# Fitting a nanobody to a helical site on a DUF3572 protein

A surface that mixes oily and charged side chains poses a chemical problem: a binder must displace water from the oily parts without stranding polar groups that need a partner. The site considered here is such a surface, a largely helical patch on a DUF3572 domain-containing protein from Hyphomicrobiales.

Target sequence: MALLRGKSSLTKQEAEMIGVAGLSYLASDPERIGRFLAVTGLGPENVRAAARDPSFLPALLDHLLANEKELVAFAEEMNLDPARVRTARDVLSPPVVL

Starting nanobody: QVQLQESGGGLVQAGGSLRLSCAASGHTSSLKLMGWFRQAPGKEREFVGAILLEFDYTSYADSVKDRFTISRDNAKNTVYLEMNNLKPEDTAVYYCAALSKSNKGNLSLDNFNYWGQGTQVTVSS

Co-folded model of the target and the binder:
């Protein structure tokens, strides 16, 4: 079990699916999606086009990660460790190495 | 309950195109995600692509990106997989799968609620 830990324990595909789950989670509640749209400056009509940008899912996961209460709720709904959400975010947009 | 039925599989030469269909029936309004998986002989079932029904957001495995396209009928009961520039390594049984709105759990293979019986795609060189 401990051998499955670490930032790179997720494939890019698995990380993307967690990001898609994040979008589904936000879309299930008008207040959730409304807050995300307000922070990003998007209207509902723009989400489909914005979602094609490779920065969209990392930004969505950052939004979830920024609020611990919402992060825990999302992770519980997805039946996964909140740490995997951080891992997925990093897989989709790896930090710049300086 | 939701039933999924794939169709459109067959034999095609490399470089060719094929369109698969997945017709959903029953309680289809309960679905949030529909997708395609495939399994080649002796290999594990792998993700091909999916569509999040609320926004028509599509996601694809890297191996098929830019060659495969998922779309759906406006009635939201049929999802398509358009496969272009097919390669012998695309040979597999293709399965349609769906995830309900009420399902808790991650979006892995283990959490999809509904599966079709599969349709064979064979790409000859």
């Amino acid at each position: 079990m401990a051998l499955l830990r670490g930032k790179s324990s997720l494939t890019k595909q698995e990380a993307e699916m967690i990001g898609v789950a994040g979008l589904s989670y936000l879309a299930s509640d008008p207040e959730r999606i409304g807050r995300f749209l307000a922070v990003t400056g998007l209207g509902p009509e723009n989400v489909r086009a914005a979602a094609r940008d490779p920065s969209f899912l990392p930004a969505l996961l950052d939004h979830l990660l920024a609020n611990e209460k919402e992060l825990v709720a999302f992770a519980e709904e997805m039946n996964l460790d909140p740490a995997r959400v951080r891992t997925a975010r990093d897989v989709l947009s790896p930090p710049v190495v300086l | 309950q939701v039933q999924l039925q794939e169709s459109g599989g067959g034999l095609v030469q490399a470089g060719g195109s094929l369109r698969l269909s997945c017709a959903a029936s029953g309680h289809t309004s309960s679905l949030k995600l529909m997708g395609w998986f495939r399994q080649a002989p002796g290999k594990e079932r792998e993700f091909v692509g999916a569509i999040l029904l609320e926004f028509d957001y599509t996601s694809y495995a890297d191996s098929v990106k830019d060659r495969f396209t998922i779309s759906r009928d406006n009635a939201k009961n049929t999802v398509y997989l358009e496969m272009n520039n097919l390669k012998p390594e695309d040979t597999a049984v293709y399965y349609c799968a769906a995830l309900s709105k009420s399902n808790k759990g991650n979006l892995s293979l283990d959490n999809f609620n509904y599966w079709g019986q599969g349709t064979q795609v064979t790409v000859s060189s």

All structures, and all gains, losses and ties in binding, are computed estimates rather than measurements. Each variant is compared with the parent sequence, meaning the best design so far. Numbering runs sequentially along each chain and follows no antibody scheme.

## 1. Gly105Thr

Gly105 lies in the nanobody's CDR3 loop, and its contacts are unknown because the starting design cannot be placed reliably on the target. With threonine, the variant is predicted to bind worse. Its placement is also uncertain, so no contact explains the loss, and glycine stays.

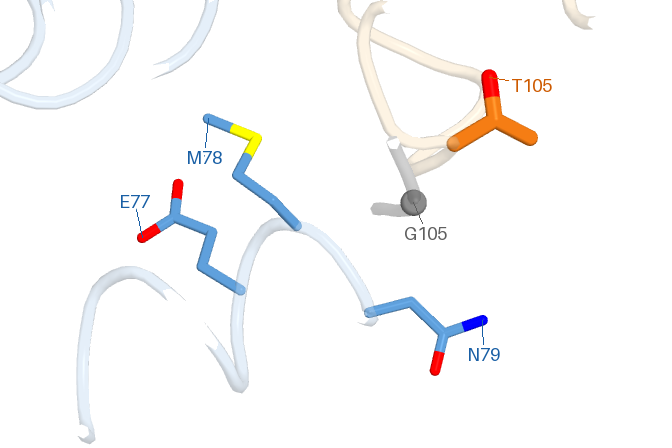
Gly105Thr is shown with target Glu77, Met78 and Asn79, with the old residue in gray, the new one in orange and the target's residues in blue. Each close-up shows one of several predicted models, with close polar atoms joined by dashes; the text follows the consensus of the predictions, so the two can differ.

## 2. Tyr57Gln

This swap replaces a CDR2 aromatic ring, whose partners are unresolved, with a polar amide. Predicted binding is worse, and tyrosine is retained. No dependable binding mode emerges, though the loss of hydrophobic surface may matter.

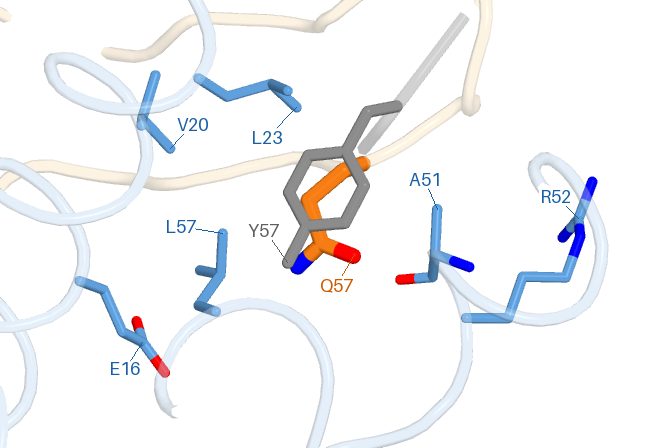
Tyr57Gln is shown with target Glu16, Val20, Ala51 and Leu57.

## 3. Leu52Arg

Leu52, also in CDR2 and without established contacts, becomes a long, charged arginine. The variant is expected to bind worse and is dropped. Its modelled position is too uncertain to supply a reason.

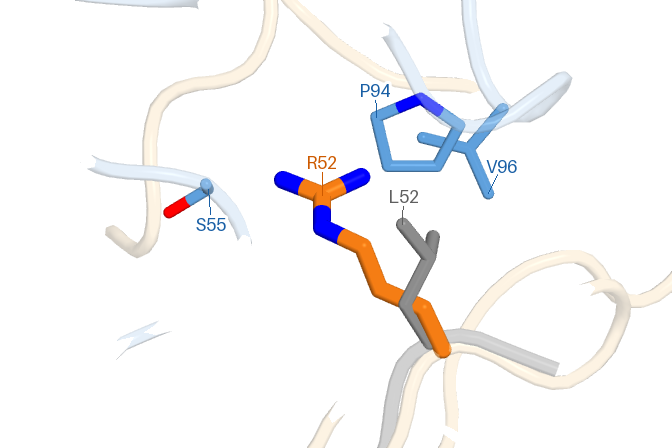
Leu52Arg is shown with target Ser55, Pro94 and Val96, with the old binder overlaid on the new pose.

## 4. Gly105Asn

CDR3's Gly105, still without known partners, changes to asparagine. This is predicted to bind worse, leaving the parent sequence unchanged. The complex remains unresolved, but the threonine and asparagine results together suggest that the loop needs glycine's flexibility or small size.

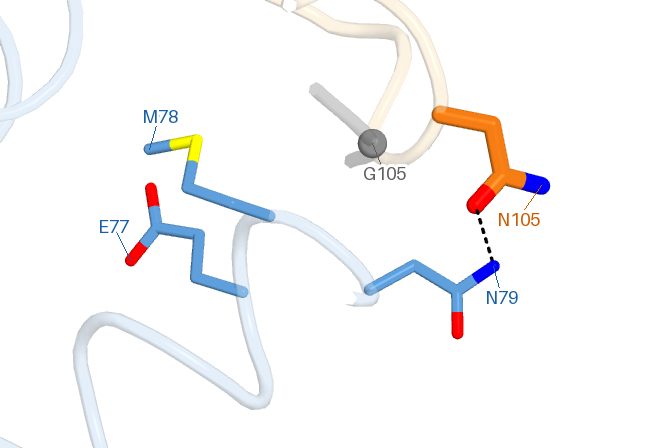
Gly105Asn is shown with target Glu77, Met78 and Asn79.

## 5. Ser59Trp

Ser59, a small CDR2 residue with no assignable contacts, becomes tryptophan. The variant is predicted to bind better and becomes the parent sequence.

The nanobody now has a credible placement, with Trp59 lying against target Glu16 and Val20. The broad indole ring probably provides an anchor by covering helix surface that serine cannot reach.

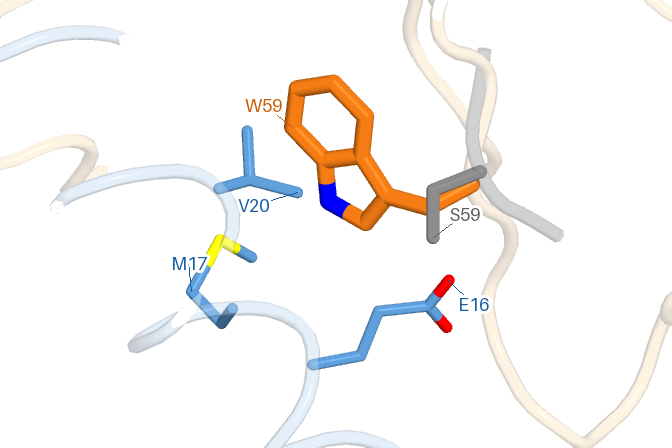
Ser59Trp is shown with target Glu16, Met17 and Val20.

## 6. Phe55Gly

Phe55 in CDR2 rests on target Leu23, Ala27 and Val47, and glycine removes its side chain. Predicted binding worsens, so the swap is discarded. The complex loses its well-defined arrangement, suggesting that covering this apolar patch helps hold the nanobody in place.

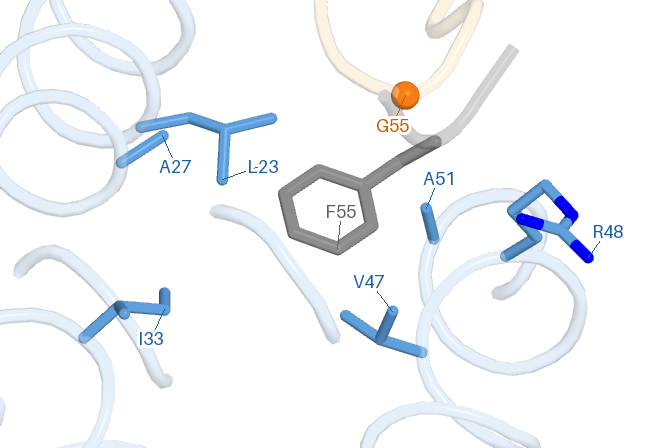
Phe55Gly is shown with target Leu23, Ala27 and Val47.

## 7. Lys32Phe

Lys32 in CDR1 hydrogen-bonds to target Ser24. With phenylalanine in its place, the nanobody is predicted to bind better, and the swap is carried forward.

Phe32 meets target Ala21 and Ser24, and the nanobody shifts. Its Leu33 reaches target Met17, Trp59 hydrogen-bonds to the backbone of target Gln13, and Leu107 trades target Val20 and Ala21 for Ile18. An apolar group may be cheaper to bury here than a charge, although the repositioning could also contribute.

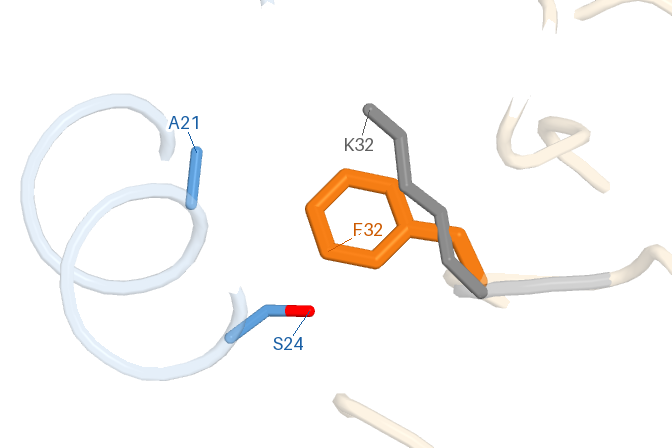
Lys32Phe is shown with target Ala21 and Ser24, with the old binder overlaid on the new pose.

## 8. Leu107Phe

Leu107 in CDR3 nestles among target Met17, Ile18 and Leu80. A phenylalanine here is predicted to bind far worse, so leucine stays.

The ring keeps Met17 and Leu80 and exchanges Ile18 for Ala21 and Met78, while nanobody Leu109 loses target Met17. Both residues are hydrophobic, so shape is the likely problem: a flat ring may not fit where a branched chain does.

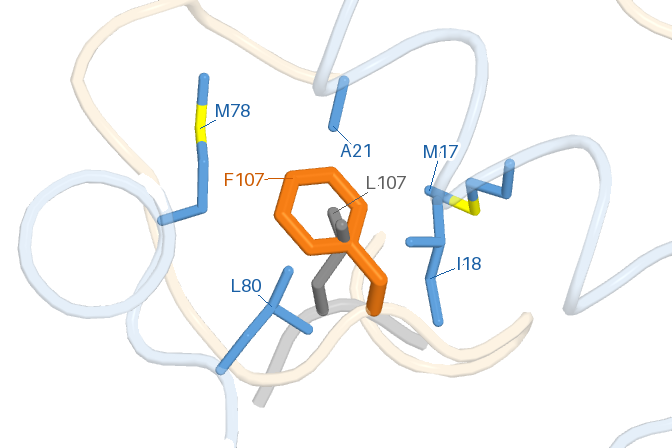
Leu107Phe is shown with target Met17, Ile18, Ala21, Met78 and Leu80.

## 9. Phe112Val

Phe112 in CDR3, which contacts target Met17, shrinks to valine. Computed binding is far worse, and the swap is rejected. The nanobody can no longer be positioned with confidence, perhaps because the ring supports the loop's shape as well as touching the target.

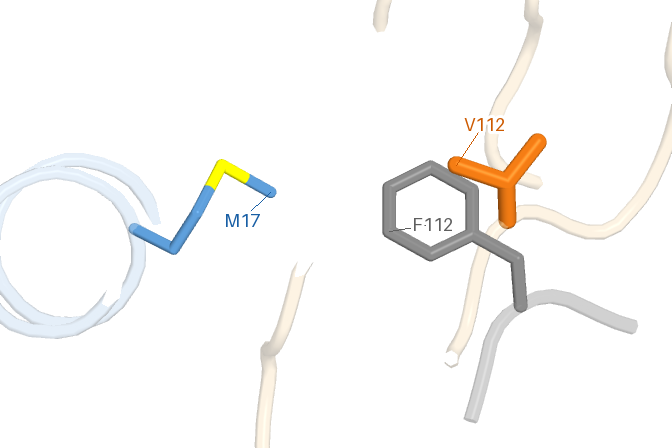
Phe112Val is shown with target Met17.

## 10. Ser108Gly

Ser108 in CDR3 only grazes target Glu14 and Met17. Swapping it for glycine leaves predicted binding about the same, and the parent sequence keeps serine. Gly108 still brushes Met17, while neighboring Leu107 trades target Leu80 for Ala21. The hydroxyl appears to contribute little.

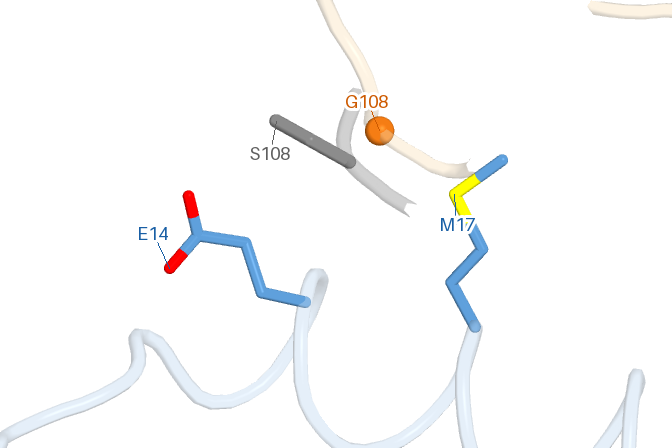
Ser108Gly is shown with target Glu14 and Met17.

## 11. Thr58Asp

Thr58 in CDR2, which has no lasting contact with the target, becomes aspartate. The variant is predicted to bind worse and is set aside.

Asp58 forms a salt bridge with target Arg52, but the backbone hydrogen bond from nanobody Phe55 to target Arg48 disappears. The new charge pair may not repay that loss plus the cost of shedding water.

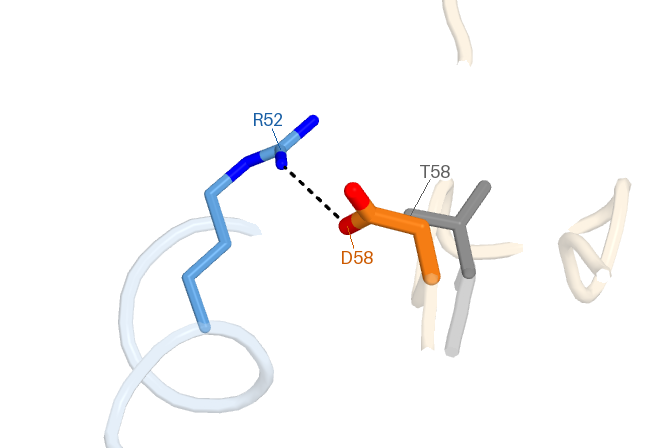
Thr58Asp is shown with target Arg52.

## 12. Phe55Trp

Tryptophan replaces CDR2's Phe55, which covers target Leu23, Ala27 and Val47 and makes a backbone hydrogen bond to Arg48. The prediction is worse binding, so phenylalanine remains.

Trp55 keeps the apolar partners and adds target Ile33, but lacks the hydrogen bond. Elsewhere, Phe32 loses target Ala21 and Leu109 loses target Gln13. The extra bulk may disturb how the rest of the nanobody sits.

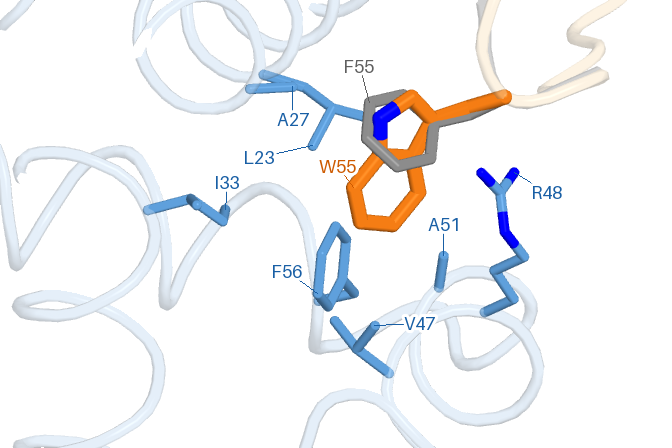
Phe55Trp is shown with target Leu23, Ala27, Ile33, Val47 and Arg48.

## 13. Phe32Met

CDR1's Phe32, lying against target Ala21 and Ser24, changes to methionine. Predicted to bind better, this variant becomes the parent sequence.

Met32 keeps only the Ser24 contact, while framework Asp62 gains a hydrogen bond to target Gln13. The local contacts do not explain the gain, though a flexible apolar chain may let the interface settle more easily.

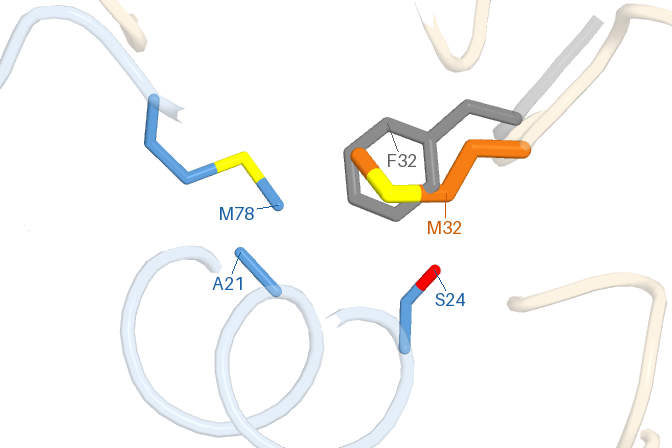
Phe32Met is shown with target Ala21, Ser24 and Met78.

## 14. Leu52Gly, Phe55Leu and Tyr57Ile

Three CDR2 swaps arrive together: Leu52Gly, Phe55Leu and Tyr57Ile. Beforehand, Leu52 touches target Val20 and Leu23, and Phe55 holds its apolar patch and its bond to target Arg48. Tyr57 hydrogen-bonds to target Glu16 and contacts target Val20, Ala51 and Leu57. The combination is predicted to bind better, and all three are kept.

Gly52 merely skims target Val20. Leu55 sits against target Leu23, Arg48, Ala51 and Phe56, while Ile57 keeps tyrosine's apolar partners, adds Phe56 and gives up the Glu16 bond. Nanobody Glu54 gains target Leu23 and Ala27, and Met32 reaches target Met78, although the backbone bonds to Arg48 are lost. Smaller side chains may let the loop fit more closely, but no single swap can be credited.

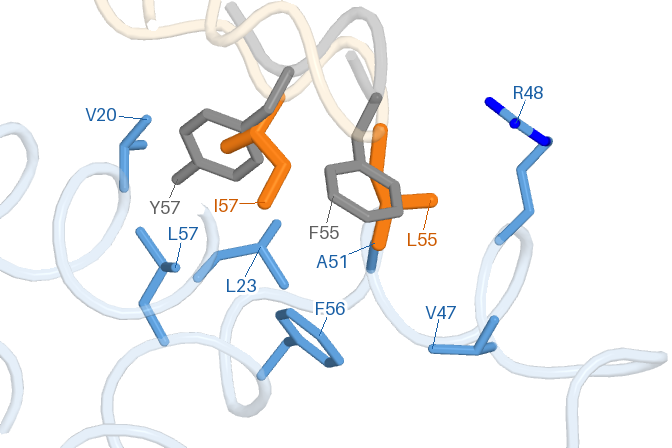
Tyr57Ile and Phe55Leu are shown with target Val20, Leu23, Arg48, Ala51, Phe56 and Leu57.

## 15. Leu33Trp

Leu33 in CDR1, in faint contact with target Met17 and Val20, grows to tryptophan. The variant is predicted to bind far worse and is not kept.

Trp33 presses on target Val20 and Leu23 and hydrogen-bonds to Ser24, but the nanobody moves. Met32 loses target Ala21 and Met78, and Glu54 loses target Leu23. The large ring seems to win its contacts by displacing its neighbors.

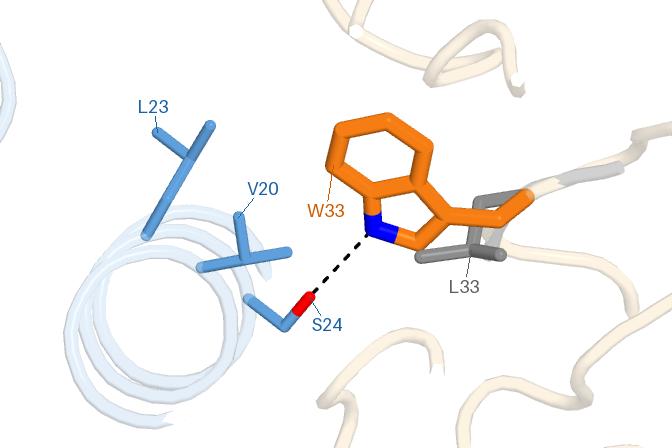
Leu33Trp is shown with target Val20, Leu23 and Ser24, with the old binder overlaid on the new pose.

## 16. Gly52Ser

Gly52 in CDR2, just within reach of target Val20, becomes serine. Modelled binding is far worse, and glycine is retained.

Ser52 makes only glancing contact with target Val20 and Ser24. Glu54 comes away from target Leu23 and Ala27, and Met32 from target Ala21. Gains elsewhere, including a salt bridge from Asp62 to target Lys12, apparently do not compensate. This version of the loop probably needs the space or backbone freedom that glycine allows.

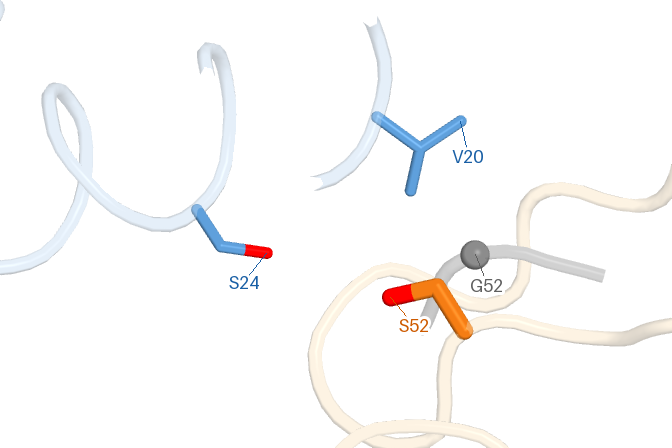
Gly52Ser is shown with target Val20 and Ser24.

## What this target wants from a binder

The best design is variant 14, which is predicted to bind far better than the start. It carries Lys32Met, Leu52Gly, Phe55Leu, Tyr57Ile and Ser59Trp.

Final nanobody: QVQLQESGGGLVQAGGSLRLSCAASGHTSSLMLMGWFRQAPGKEREFVGAIGLELDITWYADSVKDRFTISRDNAKNTVYLEMNNLKPEDTAVYYCAALSKSNKGNLSLDNFNYWGQGTQVTVSS

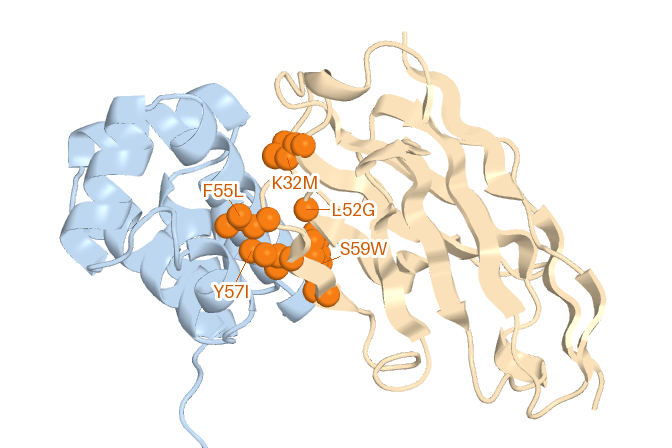
The final complex is shown with the target in pale blue, the binder in pale orange and the side chains that differ from the start as orange spheres.

The predictions favor closely fitted apolar side chains along the target's helices. Tryptophan at nanobody position 59 covers target Gln13, Glu16, Met17 and Val20. Medium-sized hydrophobic residues at 55 and 57, favored in combination with glycine at 52, cover the patch around target Leu23, Ala51 and Phe56. At 32, methionine is preferred to phenylalanine, and phenylalanine to lysine. In CDR3, the predictions favor keeping branched Leu107 and aromatic Phe112, while Leu109 adds further cover over target Met17.

Polar contacts complete the modelled interface: the Trp59 residue, Asp62 and the Tyr60 backbone hydrogen-bond to target Gln13, and Asn106 to target Asn79.

The predictions argue against tryptophan at 33 or 55, phenylalanine at 107, stripping side-chain bulk entirely from 55, aspartate at 58, and replacing glycine at 52 or 105. At this site, a new hydrogen bond, salt bridge or larger ring is not expected to help merely because it adds contact, since its value depends on how the rest of the interface fits around it.